# Substitutions in a minibinder for a DinB-like protein

The surface this binder covers is mostly helical, with a hydrophobic patch, polar side chains around it and a loop to one side. It belongs to a DinB-like domain-containing protein from Bacteroidota, and our 81-residue minibinder lays its second and third helices across it.

Target: MNQQKIFVQMALHSWNTQLARAEKIFSSFSEAAFYLPVAPGKNRVIYLYGHLAAYHDALKETLGIGKRTEPEFAAIFLQNPDDSDAVMPSITELKKYWELVHSELNELFANTSEDDWFKRHNAMTDEDFEKDPSRNRLSVLLNRANHIAYHIGQVILVNPGNS

Starting binder: DDDDDDDFFFDDSNDSAFLRLLRAFRAELIAELNWIYDFLRKSALDPEQREVLEALFEFLQDQVKEVEEMIEEEEAESGFV

Modelled complex:
């Protein structure tokens, strides 16, 4: 009983810690460095920034707690790999998008009850959930926190271009 | 449809689902730690890059320890220990 409440708090702490670390790292990049790939032939920093924001925008719908702000960004940042030929939002537009998504998530998470975290998420059928109730909304949040950590490891390899 | 279930009951309780969640999260943390460790070992990192990855590694290690304690407590409560 008390363990489940503590675990929800741990999951939210992990999410907030990883998000804050990512924000600090992305804020360190010069504009020129923001367009660098994380390694030869790999995604650029700007793509990963938009990718995280778009993934977290979609998270509102997966958790059943909100709607995406920019559903058309899925084509750019989720459904396709980084492509320098694709029209992309500016750094300024992406920073505003990032702030809107994460400000809204902060409010939505604060209003999500402990019991709601253990409900089925929207990417899952009722039948599948009955067979494995551990695949709940909290499992998605934990996965997304680890997803941030994964991309932190990628972007930290790029010289931020500061002096 | 007469299943042979004379001792099969309530072992699939919400506690069982919670324990599976804890174990799944532990497995994800371990996979992330392994990835970061491989990167720390194989990559030419400057001191600032290394510091960030080491801090991330330590954070995830601390989460593993906390989750393992929760797993032990949950196993004791379920009577499966």
């Amino acid at each position: 009983m008390n363990q489940q409440k503590i675990f929800v708090q741990m999951a939210l702490h992990s999410w907030n810690t990883q998000l804050a670390r990512a924000e600090k790292i992305f804020s360190s990049f010069s504009e020129a460095a923001f367009y660098l790939p994380v390694a030869p032939g790999k995604n650029r920093v700007i793509y990963l920034y938009g990718h995280l924001a778009a993934y977290h925008d979609a998270l509102k719908e997966t958790l059943g707690i909100g709607k995406r702000t920019e559903p058309e960004f899925a084509a750019i940042f989720l459904q396709n790999p980084d492509d320098s030929d694709a029209v992309m939002p500016s750094i300024t537009e992406l920073k505003k998008y990032w702030e809107l998504v994460h400000s809204e998530l902060n409010e939505l998470f604060a209003n999500t009850s402990e019991d709601d975290w253990f409900k089925r998420h929207n990417a899952m059928t009722d039948e599948d959930f009955e067979k494995d109730p551990s695949r709940n909304r909290l499992s998605v949040l934990l996965n997304r926190a680890n997803h941030i950590a994964y991309h932190i490891g990628q972007v930290i390899l790029v010289n931020p271009g500061n002096s | 449809d007469d299943d042979d279930d004379d001792d099969f009951f309530f072992d699939d309780s919400n506690d069982s689902a919670f324990l599976r969640l804890l174990r799944a999260f532990r497995a994800e943390l371990i996979a992330e730690l392994n990835w970061i460790y491989d990167f720390l070992r194989k990559s030419a990192l400057d001191p600032e890059q290394r510091e960030v990855l080491e801090a991330l590694f330590e954070f995830l290690q601390d989460q593993v320890k906390e989750v393992e304690e929760m797993i032990e407590e949950e196993e004791a409560e379920s009577g499966f220990v």

Every structure and binding outcome here is computed, not measured. Each candidate modifies the best design so far, called the incumbent, and is compared with it.

## W35Y

True or false: W35Y changes predicted binding very little.

Result: False; it improves greatly.

In the binder's second helix, Trp35 touches target Tyr150 and Gly153, while Tyr35 keeps only Tyr150. Elsewhere, binder Phe39 gains Gly153, Leu56 gains Ile152 and Gln63 gains Met10. The smaller ring may let the helices settle closer. W35Y is carried forward.

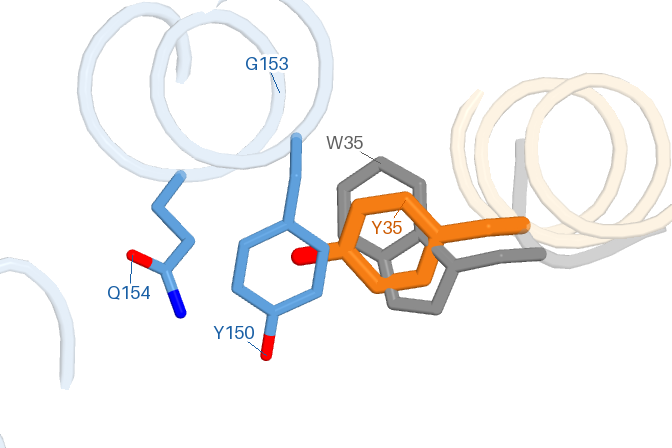
W35Y near target Tyr150, Gly153 and Gln154, with the old side chain gray, the new one orange and target residues blue. Here and below, any dashes link polar atoms that lie close in one sampled model; the discussion ignores those that don't recur across predictions.

## F59H

How does F59H affect predicted affinity?

Result: Affinity falls sharply.

Phe59, in the binder's third helix, spans target His13, Ser14, Thr17 and Gln18. Histidine retains only Thr17, and binder Gln63 loses Met10. The smaller, more polar ring seems a poor cover for this stretch. Phe59 stays.

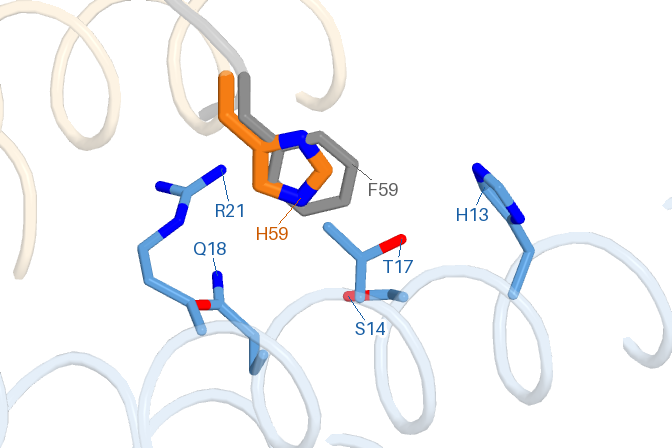
F59H beside target His13, Ser14, Thr17 and Gln18.

## D5Q + Q63W

Would D5Q + Q63W be expected to raise or lower binding?

Result: Lower it, most likely by a lot.

Binder Asp5, in the first helix, has no lasting target contact, whereas Gln63 touches target Met10 and hydrogen-bonds to Ser14. The candidate cannot be placed reliably and is dropped. Tryptophan may be too bulky here, though neither substitution is tested alone.

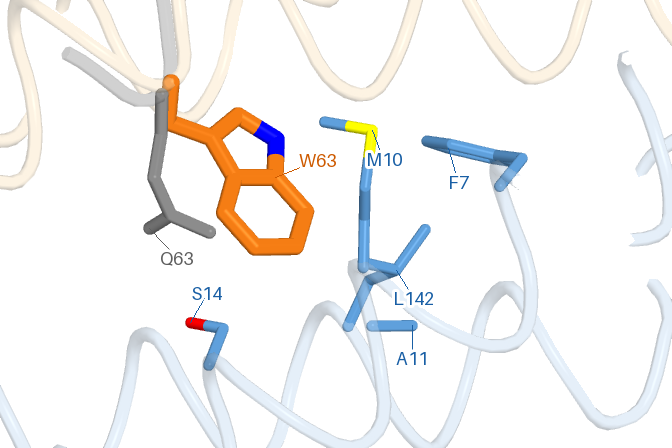
Q63W near target Phe7, Met10 and Ser14.

## Q63R + E73V

Would Q63R + E73V bind less well than the incumbent?

Result: No, it is predicted to bind better.

In the binder's third helix, Arg63 keeps glutamine's contact with target Met10 but loses the hydrogen bond to Ser14. Val73 likewise stays against target Gln3 without glutamate's hydrogen bond. These contacts don't explain the gain, although the acidic binder does shed negative charge. Both substitutions are kept.

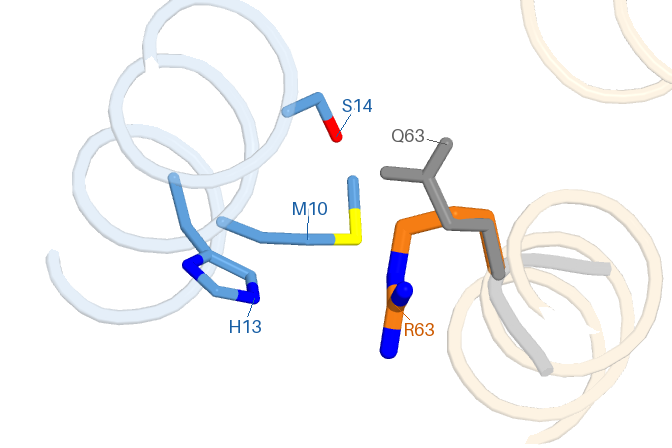
Q63R beside target Met10, His13 and Ser14.

## L56A + R63K

Which binds more strongly, L56A + R63K or the incumbent?

Result: The incumbent, by a wide predicted margin.

Binder Leu56 nestles among target Arg21, Ala149 and Ile152, and Arg63 meets Met10. The candidate has no dependable pose. Since lysine preserves the charge, a cavity left by alanine is the likelier cause, but that is an inference.

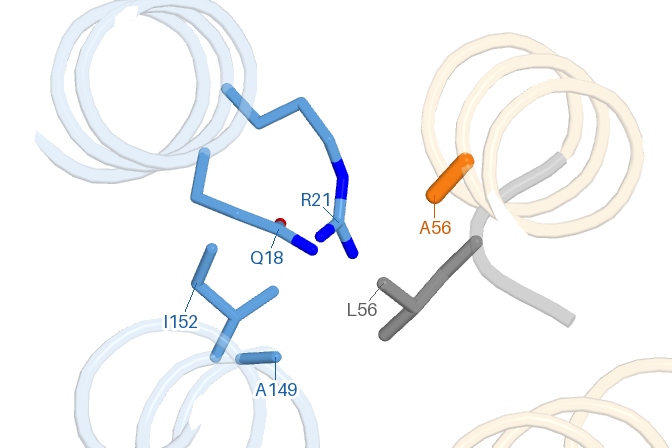
L56A amid target Arg21, Ala149 and Ile152.

## F25I + E32Q

Does F25I + E32Q affect binding?

Result: It seems to: predicted binding weakens greatly.

In the binder's second helix, Phe25 covers target Phe7, Met10 and Leu142. Glu32 rests on target Ala149 and Tyr150, hydrogen-bonding to the latter's backbone. The candidate's placement is uncertain, and it is discarded. Branched isoleucine may lack the ring's reach, but either substitution could be responsible.

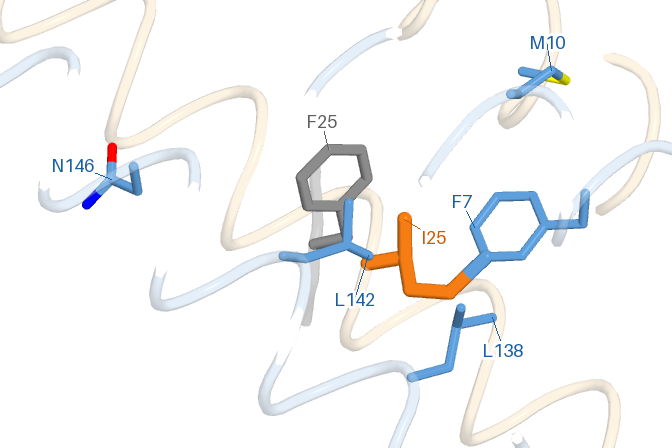
F25I facing target Phe7, Met10 and Leu142.

## F59H, with Arg63 and Val73 in place

True or false: on this incumbent, F59H makes little difference to predicted binding.

Result: False; it deteriorates badly.

Binder His59 now hydrogen-bonds to target Ser14 and touches Thr17, but gives up His13 and Gln18. Binder Leu56 also loses target Arg21. The hydrogen bond apparently cannot replace phenylalanine's broad coverage, so Phe59 remains.

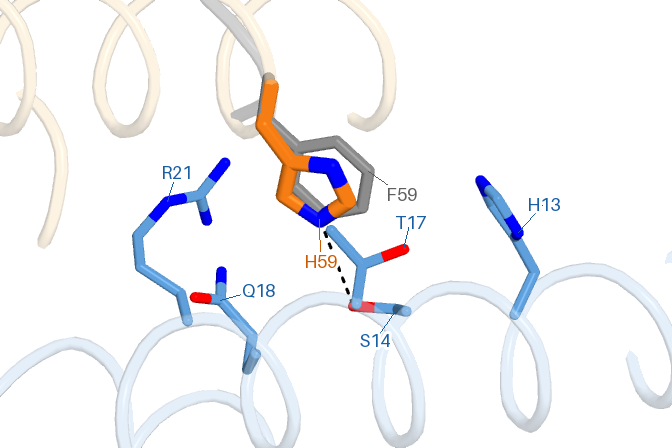
F59H near target Ser14, Thr17 and Arg21.

## A24R + F25Y

What does A24R + F25Y do to modelled affinity?

Result: Affinity increases.

Binder Ala24 makes no stable contact, but Arg24 reaches the target's loop, forming a salt bridge with Asp132 and hydrogen bonds with Ser134, including its backbone. Tyr25 preserves the ring's contacts with target Phe7, Met10 and Leu142. Arginine plausibly supplies the gain, though it is not isolated. Both join the incumbent.

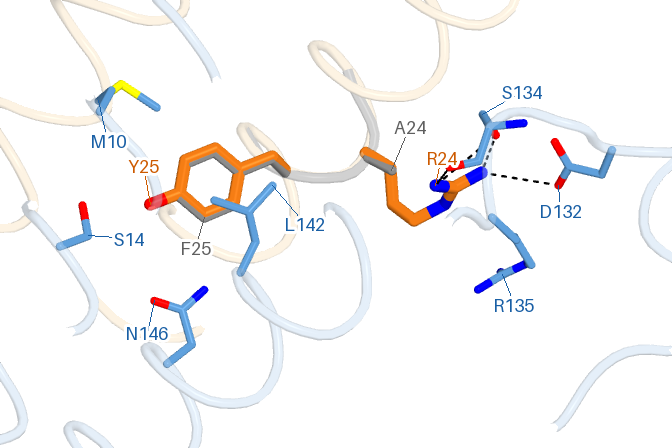
A24R + F25Y with target Asp132, Ser134, Met10 and Leu142.

## E28Q

Should we expect E28Q to raise or lower binding?

Result: Neither; it likely stays about the same.

Binder Glu28 only grazes target Asn143 and Asn146, and glutamine just brushes Asn146. With so little contact, the charge probably matters little. The incumbent stands.

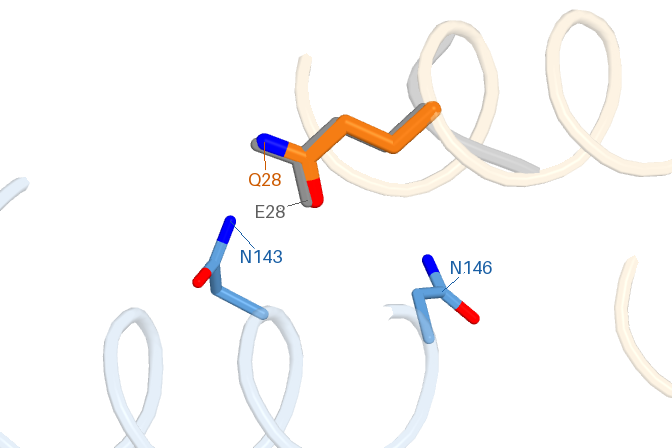
E28Q near target Asn143 and Asn146.

## D4F + L60Y

Would D4F + L60Y bind less well than the incumbent?

Result: No, it is predicted to bind about as well.

Binder position 4 has no persistent contact either way. Leu60 skims target Gln18 and Asn146, whereas Tyr60 hydrogen-bonds to Asn146 and presses against it and Ala149. Binder Tyr35 gains a hydrogen bond to the Tyr150 backbone, while Glu32 loses its packing on that residue. Gains and losses may cancel, and neither substitution is kept.

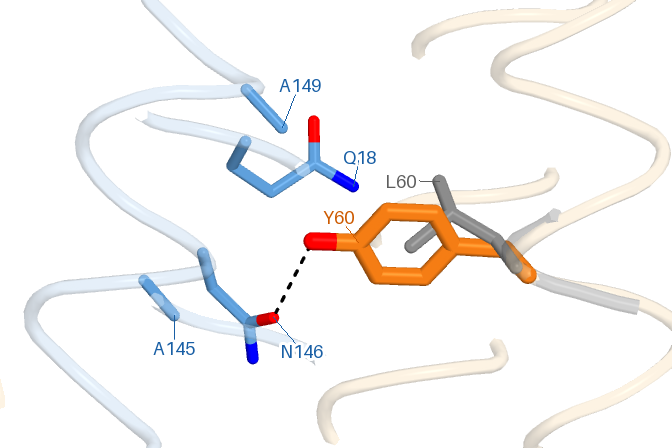
L60Y beside target Gln18, Asn146 and Ala149.

## Y35H + L53I

Rank Y35H + L53I against the incumbent: which binds more strongly?

Result: The incumbent is predicted to be stronger.

Binder His35 still meets target Tyr150, Ile53 still meets Ile156, and Phe39 even gains Ile156. The contacts leave the decline unexplained; histidine's polarity or isoleucine's weaker preference for helices could contribute. The pair is set aside.

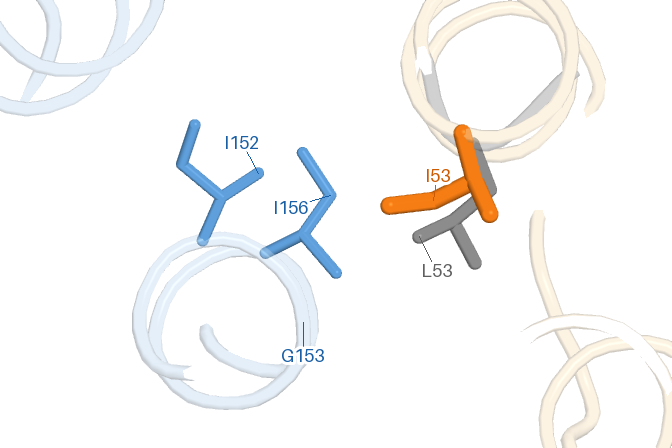
L53I near target Ile152, Gly153 and Ile156.

## F10D

Does F10D affect predicted binding?

Result: It doesn't appear to.

Binder position 10 lies in a loop, where neither phenylalanine nor aspartate holds a target contact. That probably explains why such a drastic chemical change is tolerated. The incumbent is unchanged.

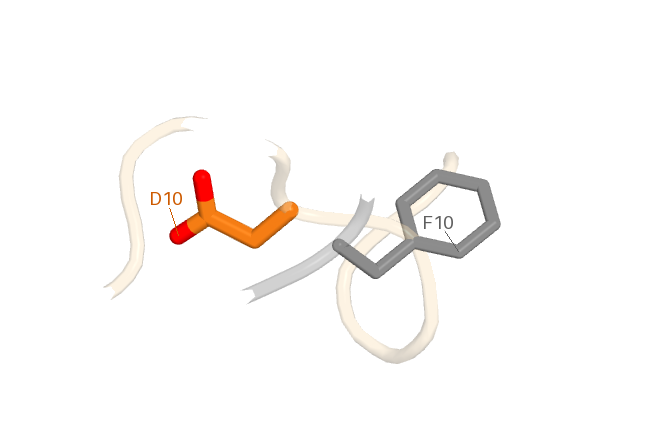
F10D, with the old binder laid onto the new pose and no target residue close enough to draw.

## F39S

True or false: F39S changes predicted binding very little.

Result: True.

Binder Phe39 lies against target Gly153 and Leu157, and serine loses both. This packing, at the edge of the site, seems dispensable. With no improvement, Phe39 stays.

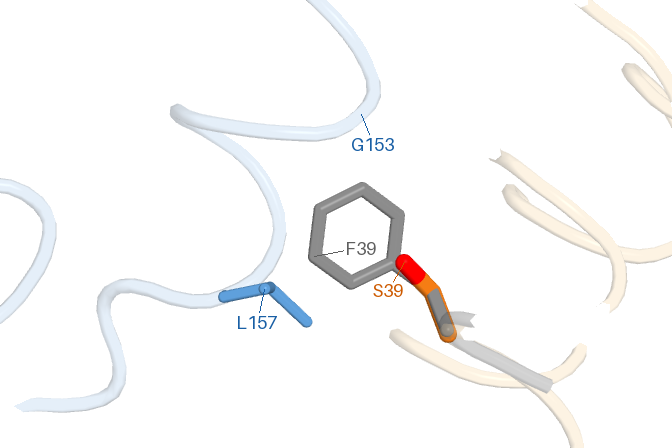
F39S beside target Gly153 and Leu157.

## E32Q + F59L

How does computed affinity respond to E32Q + F59L?

Result: It drops steeply.

Binder Gln32 still touches target Tyr150 but loses Ala149 and the backbone hydrogen bond. Leu59, like histidine, packs only against Thr17, suggesting that hydrophobicity alone cannot replace phenylalanine. Both losses may count, and neither substitution survives.

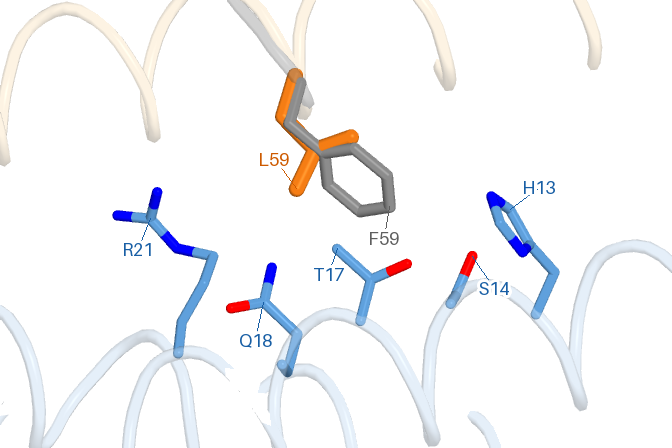
F59L near target His13, Ser14, Thr17 and Gln18.

## R24E + A55Q

Is R24E + A55Q expected to raise or lower binding?

Result: Lower it substantially, most likely.

Binder Arg24 grips target Asp132 and Ser134, while Ala55 scarcely reaches Arg21. No trustworthy pose emerges for the candidate, which is dropped. Repulsion between glutamate and Asp132 is a plausible cause, though the larger Gln55 may also interfere.

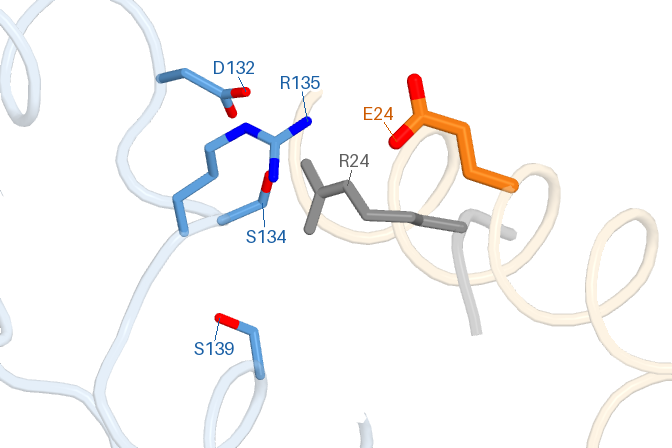
R24E near target Asp132, Ser134 and Arg135, with the variant laid onto the earlier design's pose.

## What this target wants

The best design carries A24R + F25Y + W35Y + Q63R + E73V. It has a confidently modelled interface and is predicted to bind far better than the start.

Final binder: DDDDDDDFFFDDSNDSAFLRLLRRYRAELIAELNYIYDFLRKSALDPEQREVLEALFEFLQDRVKEVEEMIEVEEAESGFV

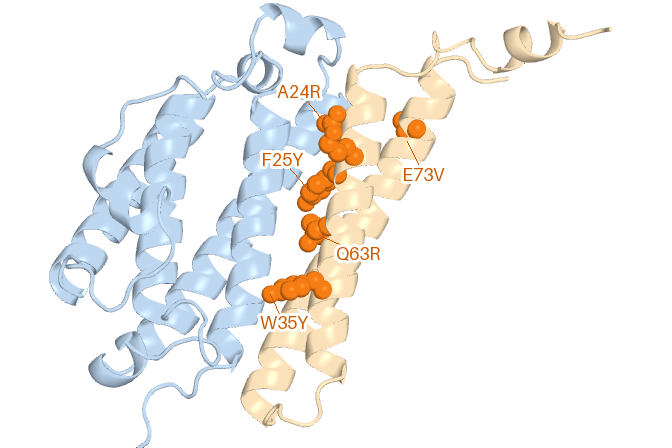
The final complex, with the target pale blue, the binder pale orange and side chains that differ from the start as orange spheres.

The clearest predicted preferences are tyrosine over tryptophan at binder position 35, against target Tyr150, and phenylalanine at 59, across target His13 to Gln18. Paired substitutions also favor an aromatic ring at 25 over the target's hydrophobic patch, arginine at 24 for Asp132, glutamate at 32 by Tyr150, leucine at 56 against Ile152, and Arg63 together with Val73.

Binder Phe18, Leu21, Leu22 and Met70 surround target Phe7, while Gln49, Val52 and Leu53 meet Ile156, though none is varied alone. Binder positions 10, 28 and 39 tolerate the substitutions tried.

The predictions argue against shrinking binder residue 59 and, more tentatively, against shrinking 25 or 56, placing tryptophan at 63 or pointing a negative charge at target Asp132.